# Editing a nanobody against ETS-domain lacking

The target was the protein ETS-domain lacking, from Nymphalidae.

Target sequence: MPTQARCDRVPPASCDTWGVDLRALQEDDLPLDPRRWSRLEAGRWVSVRGGRPERFPMNGKALCLMTMDMFRAREPEHGLNIYQDFRRRLGKALALQELLEKLSK

Starting nanobody, numbered sequentially along its chain: QVQLVESGGGLVQAGDSLRLSCAASGRTFSSYAMGWFRQAPGKERERVASIDSSGSRTDYADSVKGRFTISRDNAKRTLYLQMNTLKPEDTAVYYCAADGFETGFYWGQGTQVTVSS

Modelled complex:
Amino acid sequence: MPTQARCDRVPPASCDTWGVDLRALQEDDLPLDPRRWSRLEAGRWVSVRGGRPERFPMNGKALCLMTMDMFRAREPEHGLNIYQDFRRRLGKALALQELLEKLSK
Amino acid sequence: QVQLVESGGGLVQAGDSLRLSCAASGRTFSSYAMGWFRQAPGKERERVASIDSSGSRTDYADSVKGRFTISRDNAKRTLYLQMNTLKPEDTAVYYCAADGFETGFYWGQGTQVTVSS
């Protein structure tokens, strides 16, 4: 059963309220939580993954509003993989947020 | 290139139904995927439902599945959201949107839905 993070949720509280150095968990230069990506960061991410950044003129929060079909319509060849990478990153950020919130109790 | 105007919002009681409409002007309605989004005070905007250009594929947020239905009438250039079994947590400004690809989403002005308990 596929696991997908939900973009219909209220954005989470900060993930580093405990002083944890989140940079050790990052895969690349992008913020760990894709909801914090600037428009330029989102564009570079799209470009690295073979997409046309001009077709994604939006920041990370706006990307959360998009469906798989909207990614595929913009990029028929790469759109599914781009979407899946976005959802994977968002899922990790949400899982980390939940863990940090439990530790703060 | 496209103007969107929502209507049908209002104050209702929990358990009631409400139907939102989104009228589009311009020439892009039948070419574009559309959606309904909502934003409660102090919260980020979230997707409620989406529908492709033909109306054949729809998607819903888990929080509204089984209660809300998105539909479109391309001849009337109108998008609808039928909201059944409304709950206080559905209280929000509801926005209609069209996917403009390189221009981003086109947004309506929003219509307020308030559900009292």

None of these binders was made or assayed, and all structures and binding outcomes are predictions.

## Arg57→Ser and Phe101→Pro

In the starting binder, Arg57 of CDR2 formed a salt bridge with target Asp69 and lay near the like charge of target Arg72. Phe101 of CDR3 rested against target Arg55, Ala73 and Arg74. With serine and proline in their places, predicted affinity was much lower, and the starting design was kept.

No reliable binding pose emerged. Losing the salt bridge, removing the aromatic surface or constraining the loop with proline could each have been responsible.

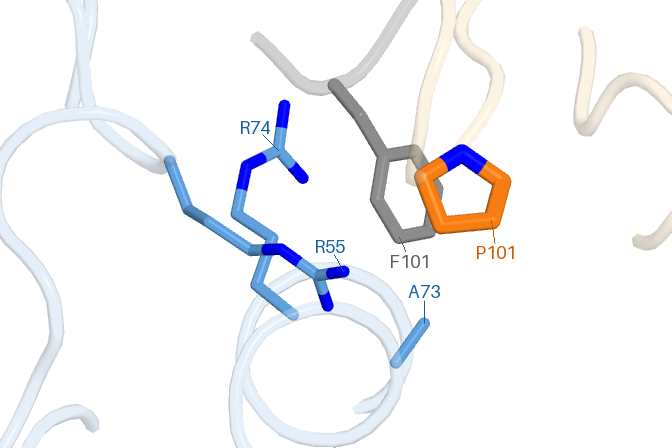
Phe101→Pro is overlaid on the earlier pose, with the old side chain gray, the new one orange, and target Arg55, Ala73 and Arg74 blue. Dashes in these pictures mark polar contacts in a single prediction; the text goes by what most predictions agree on, which may be fewer bonds.

## Phe101→Leu

This design changed only Phe101, exchanging the ring that met target Arg55, Ala73 and Arg74 for a smaller, aliphatic side chain. Predicted affinity was higher, making this the best design so far.

Leu101 lay against target Arg74 and formed a backbone hydrogen bond with it. Leucine probably kept a nonpolar contact with the arginine's hydrocarbon stem while letting the loop settle into a better position for hydrogen bonding.

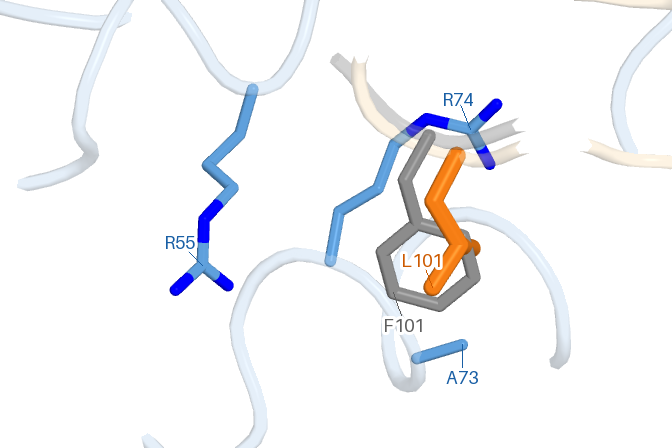
Phe101→Leu is shown beside target Arg55, Ala73 and Arg74.

## Arg57→Lys, Asp99→Ser and Glu102→Ser

Each edited residue had formed a salt bridge: Arg57 with target Asp69 and, in CDR3, Asp99 with target Arg74 and Glu102 with target Arg55. The design had far lower predicted affinity than the best design so far and was set aside.

Its placement on the target was uncertain. Lysine retained a positive charge, but the serines removed the partners of the target arginines, a plausible cause of the loss.

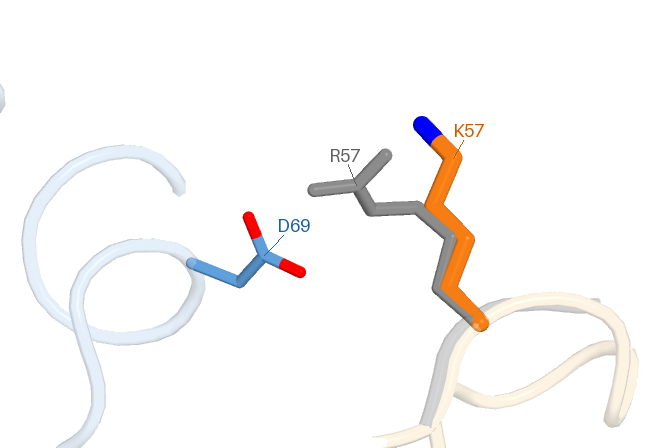
Arg57→Lys is superimposed on the earlier pose near target Asp69.

## Ser50→Leu, Arg57→Tyr and Glu102→Trp

Ser50, in CDR2, had only grazed target Thr67 and Met70, while Arg57 and Glu102 had paired with target Asp69 and Arg55. Bulky, uncharged residues at these positions gave sharply lower predicted affinity, and none was retained.

The complex could not be modelled with confidence. Aromatic rings may have been poor substitutes for the charge pairs, or leucine may have crowded the space around position 50.

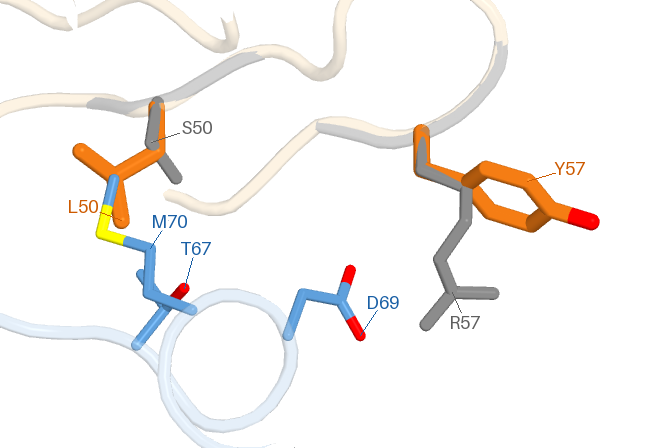
Arg57→Tyr and Ser50→Leu are laid over the earlier pose with target Thr67, Asp69 and Met70.

## Arg57→Tyr, Asp99→Pro and Leu101→Glu

These edits replaced the binder's partner for target Asp69 along with Asp99 and Leu101, which both engaged target Arg74. Predicted affinity came out much lower, and the design was dropped.

There was no dependable pose to inspect. An acid at position 101 apparently could not make up for the salt bridges and nonpolar contact that had been removed.

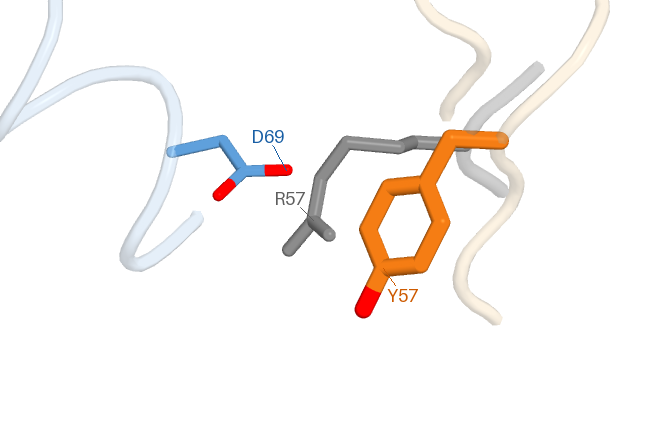
Arg57→Tyr appears on the earlier pose next to target Asp69.

## Asp99→Ser and Leu101→Val

Here both edits faced target Arg74, which Asp99 had held by charge and Leu101 by close contact and a backbone hydrogen bond. The result was far lower predicted affinity, so neither edit was carried forward.

The binding geometry was unresolved. Serine lacks the charge of aspartate and valine has less reach than leucine, and either difference could have mattered.

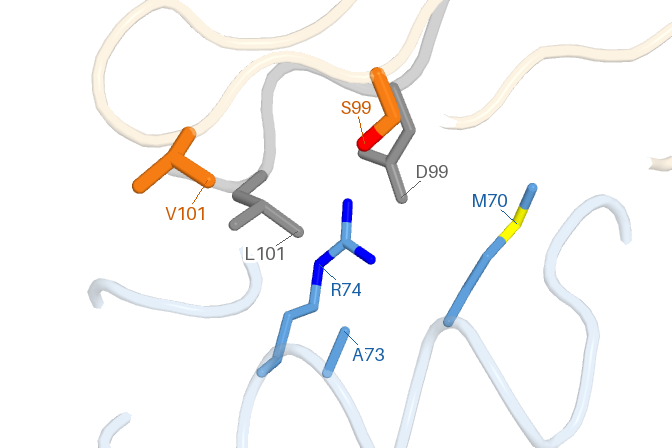
Leu101→Val and Asp99→Ser are placed on the earlier pose among target Met70, Ala73 and Arg74.

## Asp99→Ser

Asp99, the salt-bridge partner of target Arg74, became serine while Leu101 stayed in place. Predicted affinity was much lower, and aspartate was kept.

This edit alone was enough to leave the binder without a reliable pose. Serine can form hydrogen bonds but cannot balance a guanidinium charge, which suggested that the carboxylate anchored CDR3. Its removal could also have accounted for the earlier losses involving position 99.

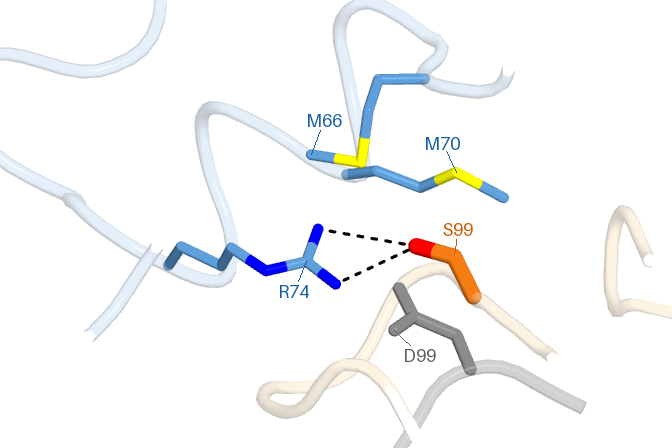
Asp99→Ser is shown with target Met66, Met70 and Arg74.

## Arg57→Tyr and Asp99→Arg

Tyrosine replaced the binder arginine that paired with target Asp69, and arginine replaced the binder aspartate that paired with target Arg74. This design was discarded, its predicted affinity being far lower.

No trustworthy arrangement of the chains was found. Arg99 would have set a long, positive side chain against target Arg74, probably turning attraction into repulsion, although the edit at position 57 may have contributed.

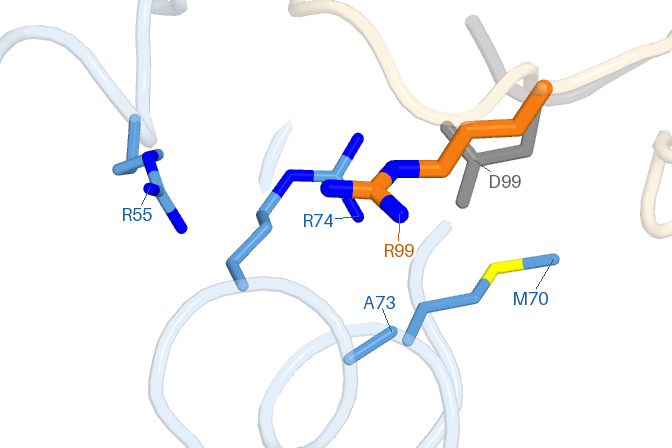
Asp99→Arg is overlaid on the earlier pose with target Arg55, Met70, Ala73 and Arg74.

## Glu102→Asp and Thr103→Glu

In CDR3, Glu102 had leaned against target Arg55 and formed a salt bridge with it, whereas Thr103 had no consistent contact. Shortening the acid and adding another beside it yielded higher predicted affinity. Both edits joined Leu101 in the best design so far.

Asp102 preserved the interactions with target Arg55, and Glu103 just brushed target Pro57. The pose shifted, and binder Arg57 no longer sat close to target Arg72. Relief of that repulsion may have helped, as may extra negative charge near an arginine-rich surface, but neither edit could be credited separately.

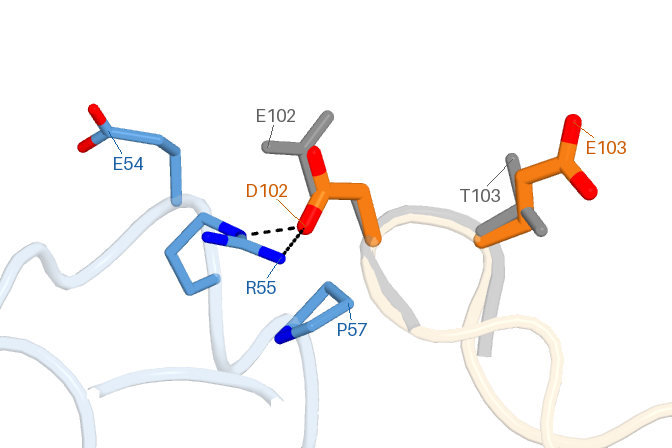
Glu102→Asp and Thr103→Glu are drawn with target Glu54, Arg55 and Pro57.

## Asp99→Pro and Asp102→Glu

Asp99 now touched target Met70 as well as pairing with target Arg74, and Asp102 paired with target Arg55. With proline at 99 and glutamate back at 102, predicted affinity was much lower. The best design so far was unchanged.

The pose was too uncertain to reveal contacts. Since glutamate had been accommodated at 102 before, proline was the likelier cause, as it removed a charge and restricted the backbone.

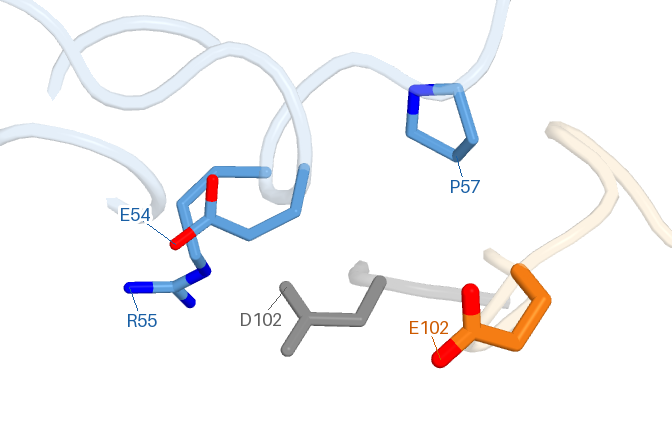
Asp102→Glu is superimposed on the earlier pose beside target Glu54, Arg55 and Pro57.

## Arg57→Phe, Asp59→Glu and Asp99→Arg

In CDR2, Arg57 had bridged to target Asp69 and Asp59 had made glancing contact with target Thr67. Asp99 had engaged target Met70 and Arg74. Editing them together left predicted affinity far lower, and the design was not pursued.

No convincing complex was obtained. Charge reversal at 99 was a likely explanation, so little could be learned about the CDR2 edits.

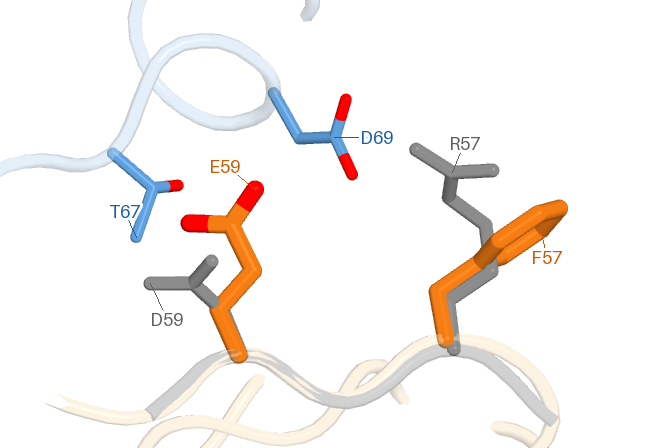
Arg57→Phe and Asp59→Glu are set on the earlier pose near target Thr67 and Asp69.

## Leu101→Ile

Leu101, lying against target Arg74, was replaced by its isomer, which branches closer to the backbone. Predicted affinity was about the same, and the best design so far retained leucine.

Ile101 still met target Arg74, while binder Asp102 lost its close packing with target Arg55 but kept the salt bridge. The site seemed to accept either shape of a medium-sized aliphatic side chain.

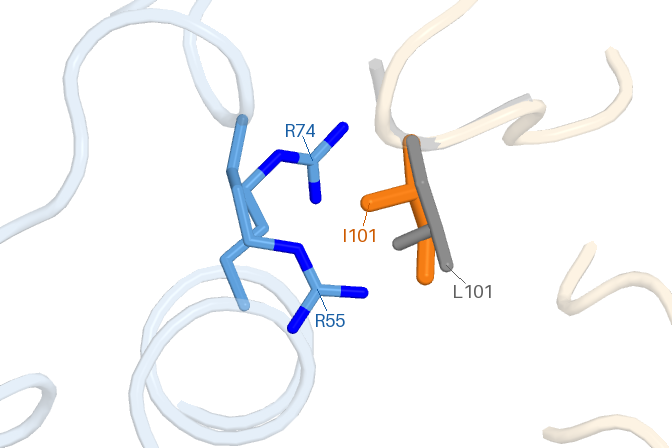
Leu101→Ile is shown with target Arg55 and Arg74, the old binder overlaid on the new pose.

## Ser50→Thr, Leu101→Ile and Asp102→Glu

Ser50 had scarcely reached target Thr67 and Met70, Leu101 had contacted target Arg74, and Asp102 had paired with target Arg55. These conservative edits together produced higher predicted affinity, and the design, still carrying Glu103, became the best design so far.

Thr50 fitted against target Thr67 and Met70, Ile101 spanned target Arg55 and Arg74, and Glu102 maintained the contact and salt bridge with Arg55. Threonine's extra methyl group plausibly filled a small gap. Isoleucine alone had made little difference, so the gain probably came from the other edits or from the combination.

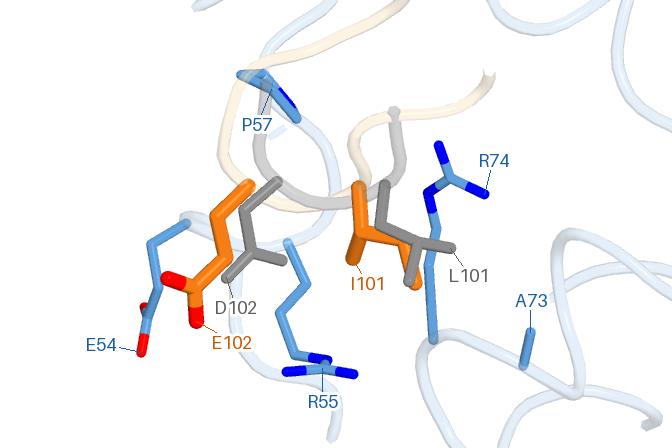
Leu101→Ile and Asp102→Glu appear with target Glu54, Arg55, Pro57, Ala73 and Arg74.

## Ile101→Val, Glu103→Asn and Phe105→Tyr

Within CDR3, Ile101 had touched target Arg55 and Arg74, Glu103 had skimmed target Pro57, and Phe105 had nestled against target Met66 and Met70. Predicted affinity was much lower after these edits, and they were abandoned.

The modelled pose was unreliable. Possible causes included valine's smaller surface, the lost charge at 103, and the cost of burying a tyrosine hydroxyl against methionines.

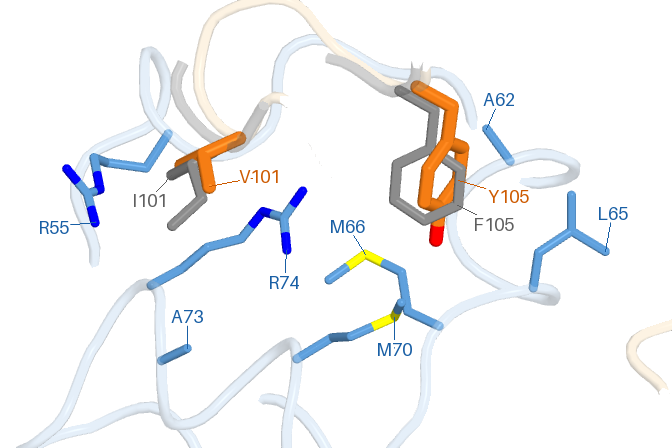
Phe105→Tyr and Ile101→Val are shown with target residues including Arg55, Leu65, Met66, Met70 and Arg74.

## Arg57→Lys, Ile101→Glu and Glu102→Ile

Lysine replaced the binder arginine facing target Asp69. Meanwhile Ile101, which contacted target Arg55 and Arg74, traded identities with Glu102, the salt-bridge partner of Arg55. Far lower predicted affinity followed, and the best design so far stood.

Lys57 kept the bridge to target Asp69 and lay close against it. Glu101 made a backbone hydrogen bond to target Arg74 but no salt bridge, and lost the packing that isoleucine had provided. Ile102 touched target Arg55 without balancing its charge, and binder Asp59 lost its snug contact with target Thr67. Because net charge was unchanged, the placement of the acidic and nonpolar groups probably mattered, though lysine could not be cleared of a role.

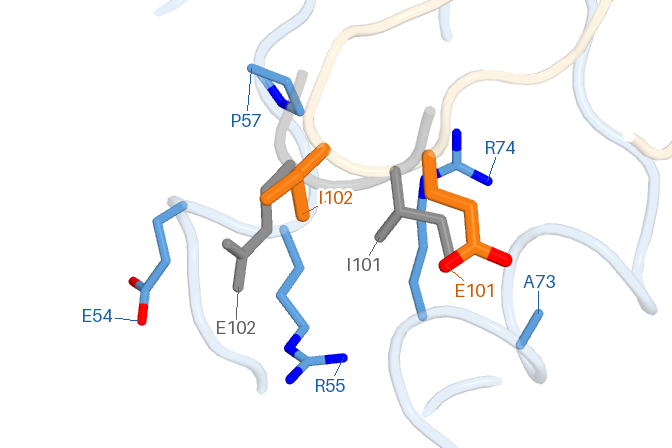
Ile101→Glu and Glu102→Ile are drawn beside target Glu54, Arg55, Pro57, Ala73 and Arg74.

## Glu102→Asp and Glu103→Gly

Glu102, paired with target Arg55, was shortened, and Glu103, at the edge of target Pro57, lost its side chain. The design showed much lower predicted affinity, so both glutamates stayed.

Asp102 kept the salt bridge, but neither it nor Ile101 fitted closely against target Arg55, and Asp59 loosened from target Thr67. In exchange, binder Asp99 met target Met70, Phe105 reached target Leu65, and Ile101 gained a backbone hydrogen bond to target Arg74. These mixed changes did not explain so large a loss. Since Asp102 had appeared in an improved design, glycine's flexibility or lack of charge was a reasonable suspect.

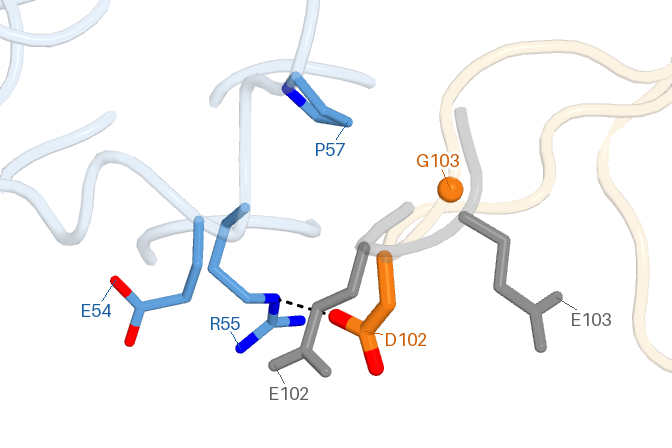
Glu102→Asp and Glu103→Gly are shown near target Glu54, Arg55 and Pro57.

## Ile101→Asp

A short acid replaced the binder isoleucine that lay against target Arg55 and Arg74. Predicted affinity was far lower, and isoleucine was retained.

The binder could not be placed reliably. Despite the nearby positive charges, this position probably served to cover the nonpolar parts of the arginines. Aspartate would do that poorly and might also repel the binder's own Asp99 and Glu102.

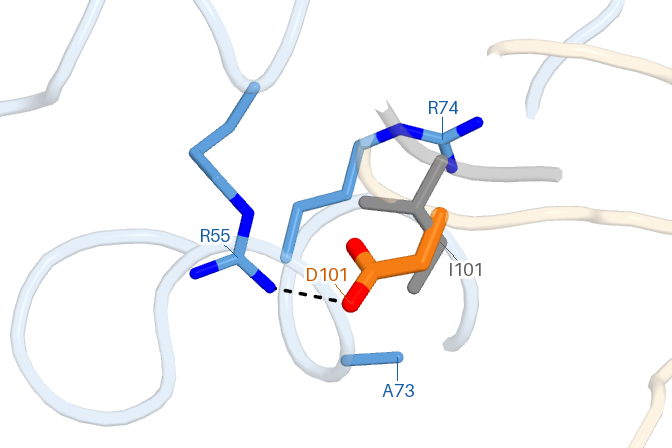
Ile101→Asp is shown with target Arg55, Ala73 and Arg74.

## The final design: Ser50→Thr, Phe101→Ile and Thr103→Glu

The best design overall was: QVQLVESGGGLVQAGDSLRLSCAASGRTFSSYAMGWFRQAPGKERERVATIDSSGSRTDYADSVKGRFTISRDNAKRTLYLQMNTLKPEDTAVYYCAADGIEEGFYWGQGTQVTVSS

Its predicted affinity was far higher than that of the starting nanobody, and its interface was modelled with confidence. Position 102 had returned to its original glutamate.

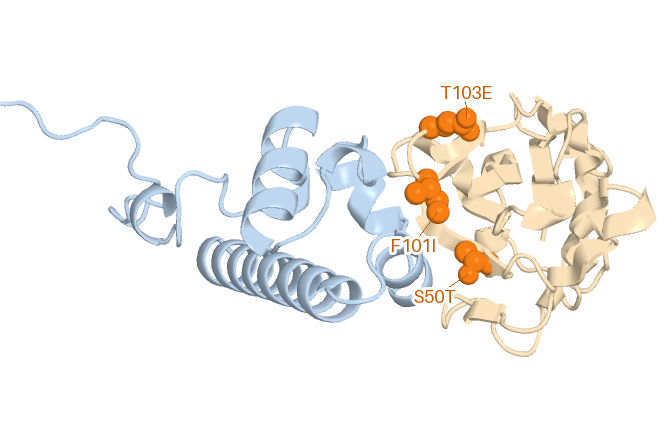
The whole final complex is shown with the target pale blue, the binder pale orange and the side chains that differ from the start as orange spheres.

## What the predictions favored for this target

The predictions favored complementary charges around a nonpolar patch. Binder Asp99, opposite target Arg74, had the clearest support, because replacing it with serine alone greatly lowered predicted affinity. Every improved design also kept aspartate or glutamate at 102 for target Arg55 and arginine at 57 for target Asp69, although neither position was edited in isolation.

At position 101, the models preferred a medium-sized aliphatic residue, leucine or isoleucine. Binder Phe105 covered target Met66 and Met70, and the small, branched Thr50 fitted against target Thr67 and Met70. Thr50 and the peripheral Glu103 each arrived with other edits, so their individual value remained uncertain.

The unedited framework completed the modelled interface. Binder Phe37 and Trp107 contacted target Leu65, and Glu44 paired with target Lys61. Binder Arg47 hydrogen-bonded to the backbone of target Leu65 and Met66 and, with Asp59 of CDR2, rested against target Thr67.

The predictions argued most directly against removing the charge at 99 or putting an acid at 101. Proline or glycine at the CDR3 positions tried, uncharged residues at 57 or 102, leucine at 50 and tyrosine at 105 were disfavored only in combination with other edits. Overall, they favored keeping the salt bridges in place and making modest adjustments to the side chains around them.